The target, a fatty acid desaturase domain-containing protein from Verrucomicrobiota: MLTDRTKFIRWYVSPYNRLKQIPRGDGAFVALSMGFFLCERYYRIKSNTITQHNKTEPFLKKAAWDFDCDLKLFRHFWFLFRHGMQHQGQPKKKIKDYQLGGKTYRYKWMIGAEFGERPSLCVNNGRKIIAINPWKFTRFMLTRFIRNPEILRRSISHSLGDIFPLPPGCQCSEKPY

The starting antibody Fv: VH: EVQLQESGPSLVKPSQTLSLTCSVTGDSITDFEQSWIRKFPGNKLEYMGYISRRGVTLYHPSLKSRISITRDTSKNQHYLQLSSVTTEDTATYYCANLDYGYWGEGTLVTVSA VL: DIVLTQSPATLSVTPGDSVSLSCRASQSISNSLHWYQQKSHESPRLLIKYTTQRASGIPSRFSGSGSGTDFTLSINSVETEDFGMYFCQQDYEKLITFGGGTKLEIK

Here is the predicted structure of the unmutated complex.
């Protein structure tokens, strides 16, 4: 029987390393997407908000702490990138901040190896850019899981099962029943 | 396996600076945040402060004028300095990572003339 | 800062008794309340994280409950190795604090 740590390495760390080998950084959006769902899972466990899907501020607060990132910037990064990645495959260009009265904020976005593991705000000719290193951000989250046995135990036993082969004699169809 | 070990003088005179080292093995402190916690003779625990993976510190307000937490990433060590000590600073001092559940064995520091 | 008040300060019991230890927070801390055991000459040992989540290797006789400001550690059928100090700890805010402790001692 594989340990929770070994399962996590095989299911997330190894694929991450394969994505990083794709030329020109072409695996970056997939890696960043992994970083976002790992980040949300980790910090929802820490804030006990796994079943409270519409509560984002408690886990964002703890995540921002661990990244040593300003909470407003981390929140704007999250909504710009995570929501865009989830719905469009790329970050958005505007967000609303309901912690600040629903005010609309407009950003450009950048990803690249020259940026850090936490979001940064760049300003060029009045244009605000939120930037992230997709590889360092995701690696930070992979490392947080590996080094936290209680989070690993919760993640593997509650969120992910073993991948099982089909039972002998099982037949599957792509056609509806 | 990560191991934390405190070291430093066990006896410090009043008004001097208490200096302790936390040596970390099994992981790099660039991936590892660390706290200092002390236990007084009456079994009361006090959270003293924290240094993040990026070197950012947070200190308990009651100690802020006297405490310094630093690190040397090349030696994989964290340091605690507490200045102007009194006999009320006599305690067992621990380095720890509370998020990952790692604790050092603790070191007793007695402040006495 | 967030003050955690533990009661009682001392609890004298006979092995086999069931007990409850209280921790009250000065403000709501949601479920960011953790419980530690510390025996003489040992480092603190994590028992319960996030109010109810037993740490790996902790016997099922330990359980936690509560939310907001009122939290309880329960020990069903105390065993001789359970005697020692018990602390609650919060990390709802970045400045971590501990409760004053409850000593569990043999009657």
């Amino acid at each position: 029987m594989l340990t929770d740590r070994t399962k996590f390495i095989r299911w997330y760390v190894s694929p991450y390393n394969r994505l990083k080998q794709i030329p020109r950084g072409d695996g970056a959006f997939v890696a960043l997407s992994m970083g976002f769902f790992l980040c949300e899972r980790y910090y929802r466990i820490k804030s006990n908000t796994i079943t409270q899907h519409n509560k984002t501020e408690p886990f964002l607060k703890k995540a921002a702490w661990d990244f040593d990132c300003d909470l407003k910037l981390f929140r704007h990064f999250w909504f710009l990138f995570r929501h865009g990645m989830q719905h469009q495959g790329q970050p958005k260009k505007k967000i609303k901040d309901y912690q600040l009265g629903g005010k609309t904020y407009r950003y450009k976005w950048m990803i690249g190896a020259e940026f850090g593991e936490r979001p940064s705000l760049c300003v060029n000719n009045g244009r605000k850019i939120i930037a992230i290193n997709p590889w360092k951000f995701t690696r930070f989250m992979l490392t947080r899981f590996i080094r936290n046995p209680e989070i690993l135990r919760r993640s593997i036993s509650h969120s992910l099962g073993d991948i099982f082969p089909l039972p002998p004699g099982c037949q599957c169809s792509e056609k509806p029943y | 396996e990560v191991q934390l070990q405190e070291s430093g003088p066990s006896l410090v005179k009043p008004s001097q600076t208490l200096s302790l080292t936390c040596s970390v093995t099994g992981d790099s402190i660039t991936d590892f945040e660390q706290s200092w916690i002390r236990k007084f003779p009456g079994n009361k625990l006090e959270y003293m402060g924290y240094i993040s993976r990026r070197g950012v510190t947070l200190y308990h307000p009651s100690l802020k004028s006297r405490i310094s937490i630093t690190r040397d990433t090349s030696k994989n060590q964290h340091y605690l300095q507490l200045s102007s000590v009194t006999t009320e600073d006599t305690a067992t001092y621990y380095c720890a990572n509370l998020d990952y559940g790692y604790w050092g064995e603790g070191t007793l520091v007695t402040v006495s003339a | 800062d967030i003050v955690l008040t533990q009661s009682p300060a001392t609890l004298s019991v006979t092995p086999g008794d069931s007990v409850s230890l209280s921790c009250r927070a000065s403000q709501s801390i949601s479920n960011s309340l953790h419980w530690y055991q510390q025996k003489s000459h040992e480092s603190p040992r994590l028992l319960i994280k996030y109010t109810t989540q037993r740490a790996s290797g902790i016997p099922s006789r330990f359980s936690g409950s509560g939310s907001g400001t009122d939290f309880t550690l329960s020990i069903n059928s105390v065993e001789t190795e359970d005697f020692g100090m018990y602390f609650c700890q919060q990390d709802y805010e970045k400045l971590i604090t501990f409760g004053g402790g409850t000593k569990l001692e043999i009657k």

The site is largely helical and highly charged. Lys46, Lys62, Arg144 and Arg147 supply positive charge, Asp66, Asp68 and Glu117 negative charge, and Trp65 and Phe140 aromatic surface. Binder residues carry H: (heavy) or L: (light), target residues have no prefix, and numbering is sequential along each chain. All structures and binding effects here are computed, and none has been tested experimentally.

## Candidate 1

What do H:D27A, H:R53K and H:R54H do to the starting design?

They are predicted to be helpful and give the new running best. H:Arg54 pairs with Glu117 but sits near the positive Arg118. Histidine hydrogen-bonds to Asp68 and Glu117, plausibly easing that repulsion. H:Lys53 keeps its predecessor's Glu117 salt bridge, while those from H:Asp27 to Arg147 and L:Asp91 to Lys62 disappear.

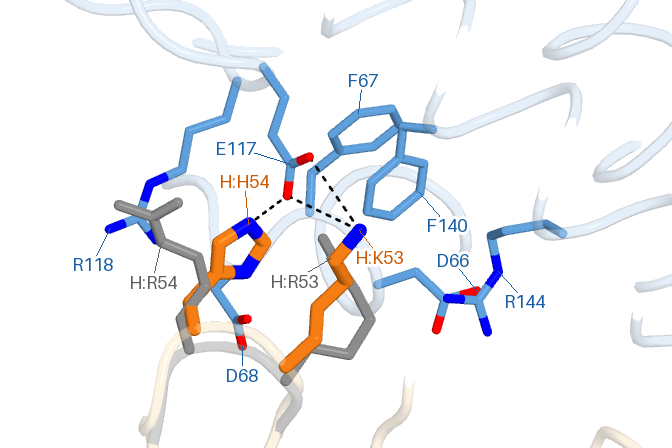
H:R54H and H:R53K, old side chains gray and new orange, with target residues including Asp68, Glu117 and Arg118 in blue. Here and below, any dashes link polar atoms that lie close in one sampled model; some don't hold up in repeat predictions, and the text doesn't count them.

## Candidate 2

How do H:D31T, H:Y100L and L:E93D fare?

They are predicted to be very harmful. In the running best, H:Asp31 touches Thr143 and H:Tyr100 lies against Arg144, Arg147 and Asn148. The candidate cannot be placed reliably, leaving the cause unclear.

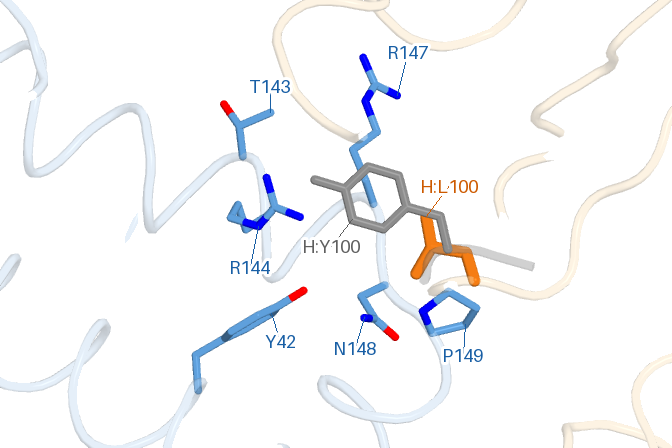
H:Y100L overlaid on the earlier pose, near Arg144, Arg147 and Asn148.

## Candidate 3

What if H:Y100L comes with H:E33R and H:K53P?

This set is predicted to be very helpful and is carried forward. H:Glu33 pairs with Arg144 but lies near the negative Asp66. Arginine pairs with Asp66 and rests against Trp65, possibly a better match despite nearby Lys46. H:Pro53 keeps Phe140 contact without the Glu117 bridge. H:Leu100 and H:Asp99 release Arg144, which now meets H:Phe32 and forms a backbone hydrogen bond with H:Asp31. No single edit can take the credit.

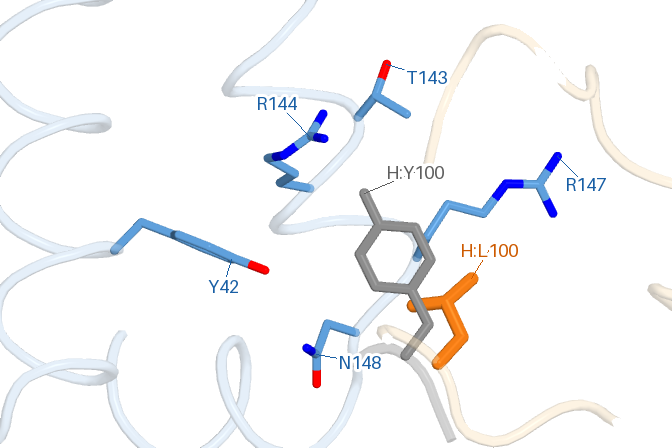
H:Y100L beside Arg144, Arg147 and Asn148.

## Candidate 4

What follows from H:H54S, L:Q53T and L:A55V?

The prediction is very harmful, with no dependable binding geometry. Serine is probably too short to reproduce the contacts of H:His54 with Phe67, Asp68, Glu117, Arg118 and Phe140, though shortening L:Gln53 beside Arg154 may also matter.

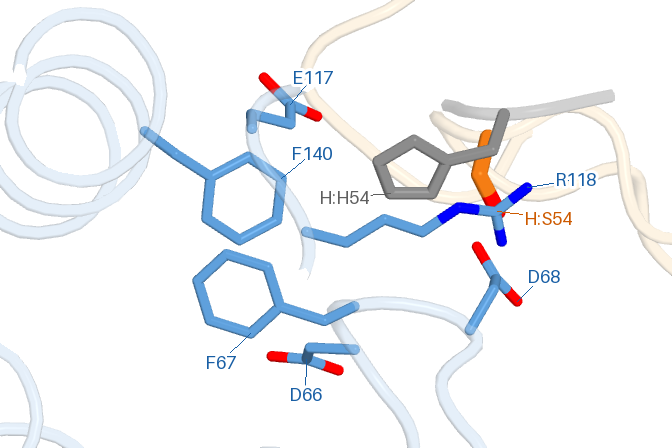
H:H54S overlaid on the earlier pose, near Asp68 and Glu117.

## Candidate 5

How does H:H54S do alongside H:F32L and L:S56P?

This too is predicted to be very harmful, and no convincing complex emerges. Besides removing the histidine, it takes an aromatic ring away from Arg144 and Arg147. Proline, lacking an amide hydrogen, could also break the backbone hydrogen bond between L:Ser56 and Glu150.

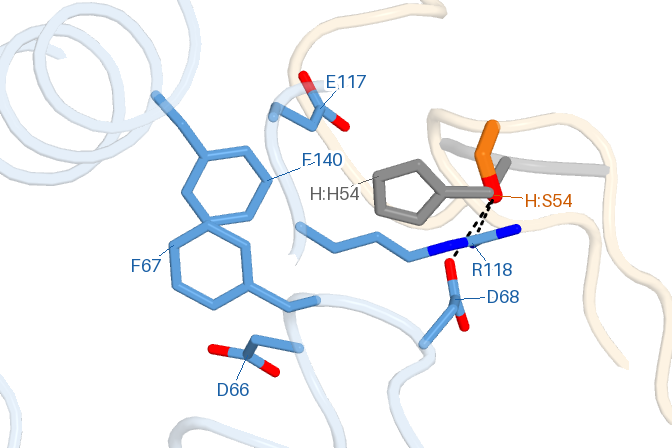
H:H54S beside Phe67, Asp68 and Glu117.

## Candidate 6

What about H:Y50W, H:D99L and L:Y92G?

Together they are predicted to be very harmful, leaving the pose uncertain. Leucine cannot replace the salt bridge from H:Asp99 to Lys46, and tryptophan may disrupt the hydrogen bond from H:Tyr50 to Trp65.

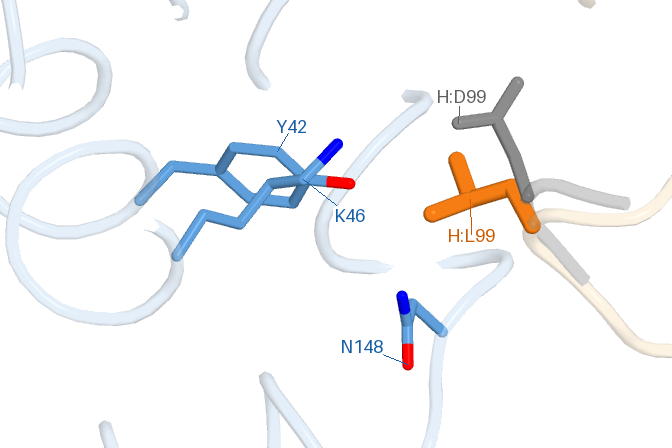
H:D99L overlaid on the earlier pose, near Tyr42, Lys46 and Asn148.

## Candidate 7

Where do H:P53A, L:S32T and L:K94F lead?

Their predicted effect is very harmful. The original residues contact Phe140, Lys62 and Trp65, respectively. Phenylalanine might seem a natural partner for Trp65, but without a trustworthy pose its contribution is unknown.

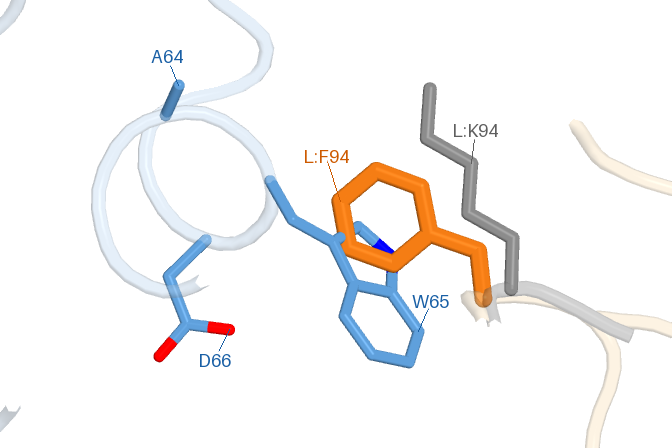
L:K94F overlaid on the earlier pose, near Trp65.

## Candidate 8

What happens with the aromatic edits H:R33F, L:Y50W and L:Q53Y?

They are predicted to be very harmful. L:Trp50 adds contact with Ile151, and L:Tyr53 with Ile45 and Glu150. However, H:Phe33 meets Asp66 without balancing its charge, and H:Asp99 loses its Lys46 salt bridge. The added packing apparently cannot offset the lost charge pairs.

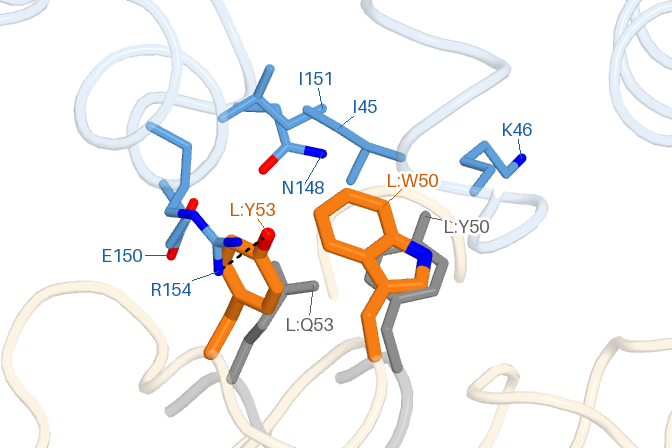
L:Q53Y and L:Y50W among Ile45, Lys46, Ile151 and Arg154.

## Candidate 9

How do H:A27D, H:H54S and L:S30D compare with the running best?

The combination is predicted to be very harmful and yields no reliable pose. H:Ala27 and L:Ser30 only graze the target, so suspicion falls again on losing H:His54, although that edit never appears alone.

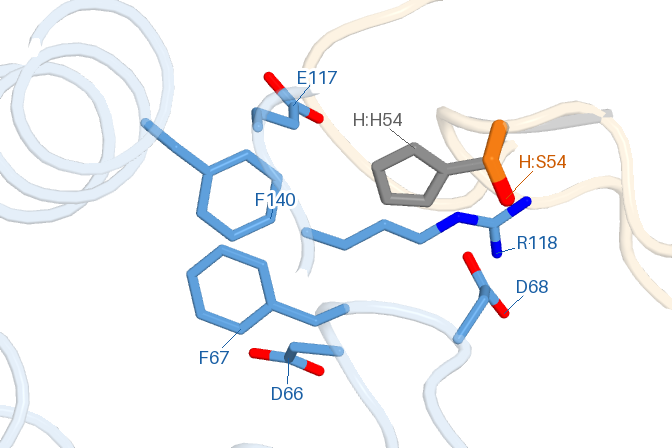
H:H54S overlaid on the earlier pose, near Asp68, Glu117 and Phe140.

## Candidate 10

What comes of H:R33S, L:Y50Q and L:R54H?

They are predicted to be harmless but no improvement, so the running best stays. H:Ser33 gives up Trp65 and Asp66, while L:Gln50 adds Ser47 and Asn48, and H:Asp31 pairs with Arg147. These gains may compensate. L:His54 makes a backbone hydrogen bond with Arg154 in place of Arg153.

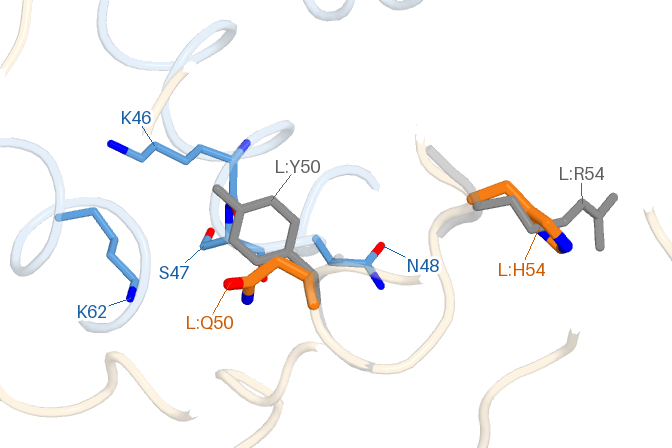
L:Y50Q and L:R54H with Lys46, Ser47 and Asn48, the old binder overlaid on the new pose.

## Candidate 11

What is the effect of H:R33I, H:V56K and L:K94D?

It is predicted to be very harmful, with no settled placement. Isoleucine cannot pair with Asp66, and aspartate lacks the long chain that L:Lys94 lays against Trp65. Any attraction between H:Lys56 and Asp68 appears insufficient.

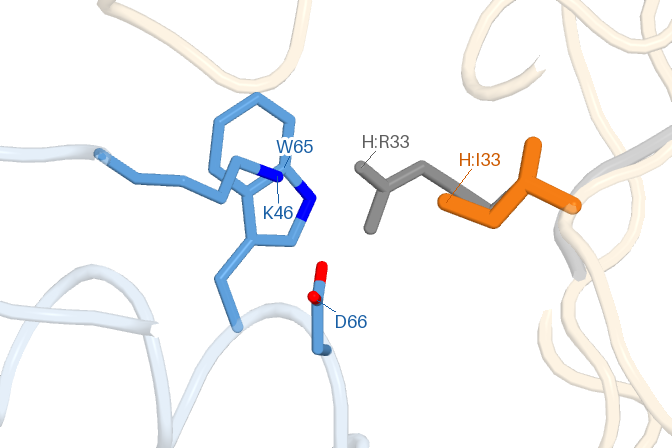
H:R33I overlaid on the earlier pose, near Trp65 and Asp66.

## Candidate 12

How does the design take H:D31E, H:L100F and L:D91R?

These edits are predicted to be very harmful, and the complex is unresolved. L:Arg91 would bring positive charge toward Lys62, while the larger heavy-chain residues might crowd the stretch from Thr143 to Asn148.

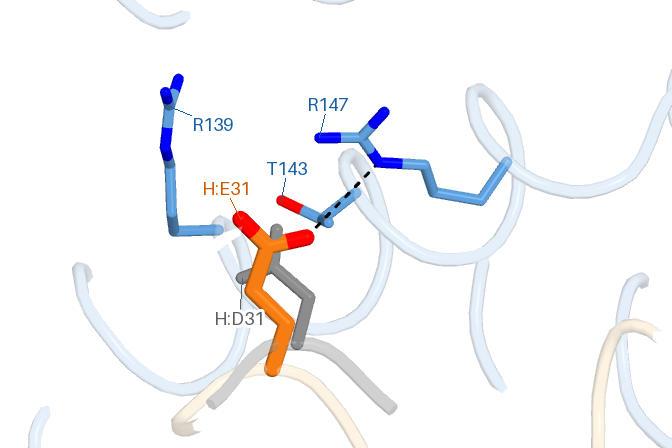
H:D31E beside Arg139, Thr143 and Arg147.

## Candidate 13

What do L:S30G, L:A55V and L:D91E change?

They are predicted to be harmless, with no gain, and are not kept. L:Glu91 preserves the negative charge and the backbone hydrogen bond with Lys62. The other positions lose only glancing contacts with Ser47 and Glu150, which may explain the tolerance.

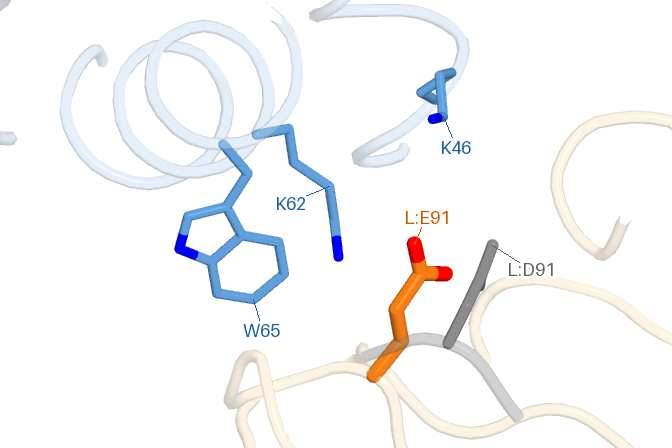
L:D91E beside Lys46, Lys62 and Trp65.

## Candidate 14

What if H:R33I joins L:Y50E and L:Q53T?

The set is predicted to be harmful. H:Ile33 keeps Trp65 contact but loses the Asp66 salt bridge, and L:Thr53 scarcely reaches Arg154. A new bridge from L:Glu50 to Lys62 seemingly falls short of compensating.

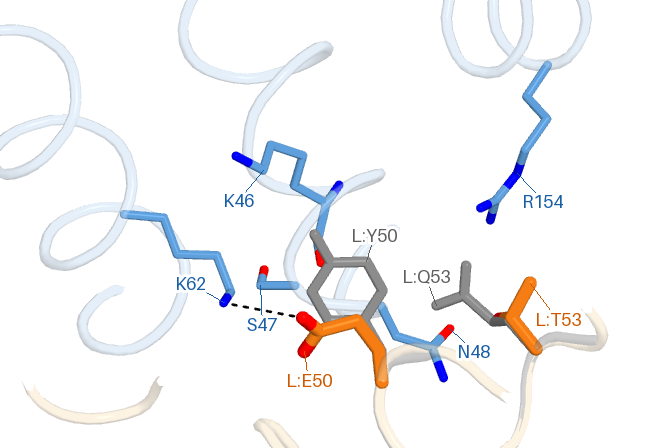
L:Y50E and L:Q53T near Asn48, Lys62 and Arg154, the old binder overlaid on the new pose.

## Candidate 15

How do H:A27D, H:D31T and L:E93D perform together?

They are predicted to be helpful and join the running best. H:Asp27 restores its salt bridge to Arg147, and H:Thr31 leans against that arginine while retaining the backbone hydrogen bond with Arg144. L:Asp93 stays peripheral, but L:Asp91 regains its Lys62 bridge. All three edits appear earlier in very harmful sets, so their context seems to matter.

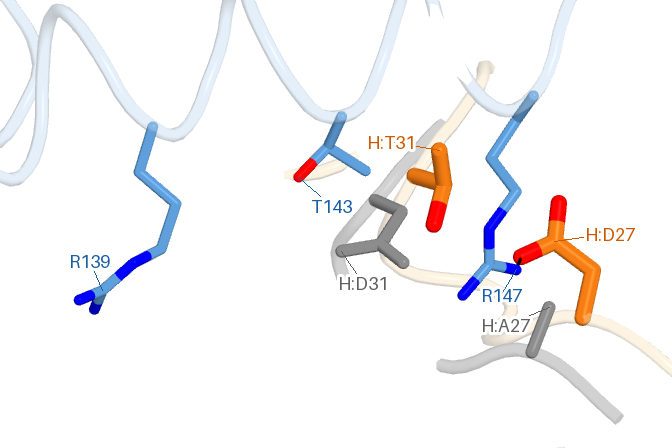
H:D31T and H:A27D beside Thr143 and Arg147.

## Candidate 16

What results from L:Q53W, L:A55N and L:K94M?

The prediction is harmless but no better, and the running best stands. L:Trp53 trades a hydrogen bond to Arg154 for broader contact that includes Ile45 and Ile151. L:Met94 still meets Trp65, and L:Asn55 has no lasting partner. Losing the bridge from L:Asp91 to Lys62 may cancel any gain.

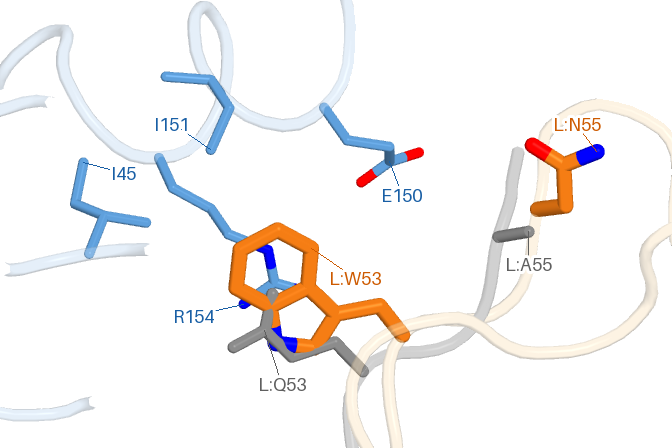
L:Q53W and L:A55N near Ile45, Glu150, Ile151 and Arg154.

## What the target wants

The overall best is candidate 15, which also inherits edits from candidates 1 and 3 and is predicted to be far better than the start: VH: EVQLQESGPSLVKPSQTLSLTCSVTGDSITTFRQSWIRKFPGNKLEYMGYISPHGVTLYHPSLKSRISITRDTSKNQHYLQLSSVTTEDTATYYCANLDLGYWGEGTLVTVSA VL: DIVLTQSPATLSVTPGDSVSLSCRASQSISNSLHWYQQKSHESPRLLIKYTTQRASGIPSRFSGSGSGTDFTLSINSVETEDFGMYFCQQDYDKLITFGGGTKLEIK

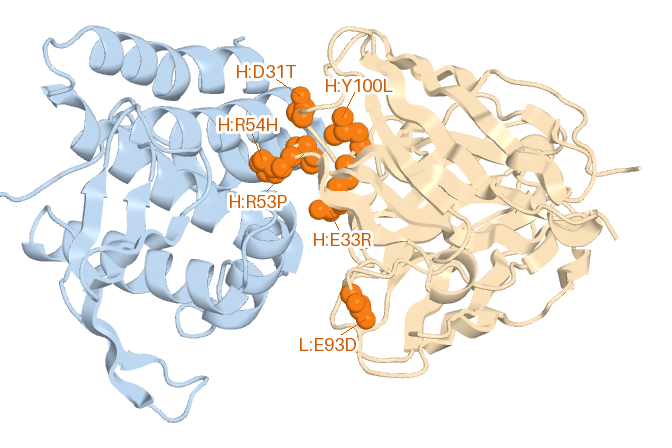
The final complex, target pale blue and binder pale orange, with side chains that differ from the start as orange spheres.

The predictions favor matching local charge, although grouped edits make each preference an inference. Acidic H:Asp27, H:Asp99 and L:Asp91 face Arg147, Lys46 and Lys62, respectively. H:Arg33 complements Asp66, and H:His54 offers a hydrogen-bonding ring to Asp68 and Glu117. Uncharged H:Thr31, H:Phe32 and H:Leu100 cover Arg144, Arg147 and Asn148, while Trp65 takes a hydrogen bond with H:Tyr50 and a long side chain such as L:Lys94 or L:Met94.

They disfavor serine in place of H:His54, removing the charge of H:Asp99 and reversing that of L:Asp91. Hydrophobic replacements for H:Arg33 appear only in harmful sets, whereas serine there is tolerated in one combination. Larger aromatics at L:Tyr50 or L:Gln53 add contact, but the candidates carrying them show no predicted gain in binding.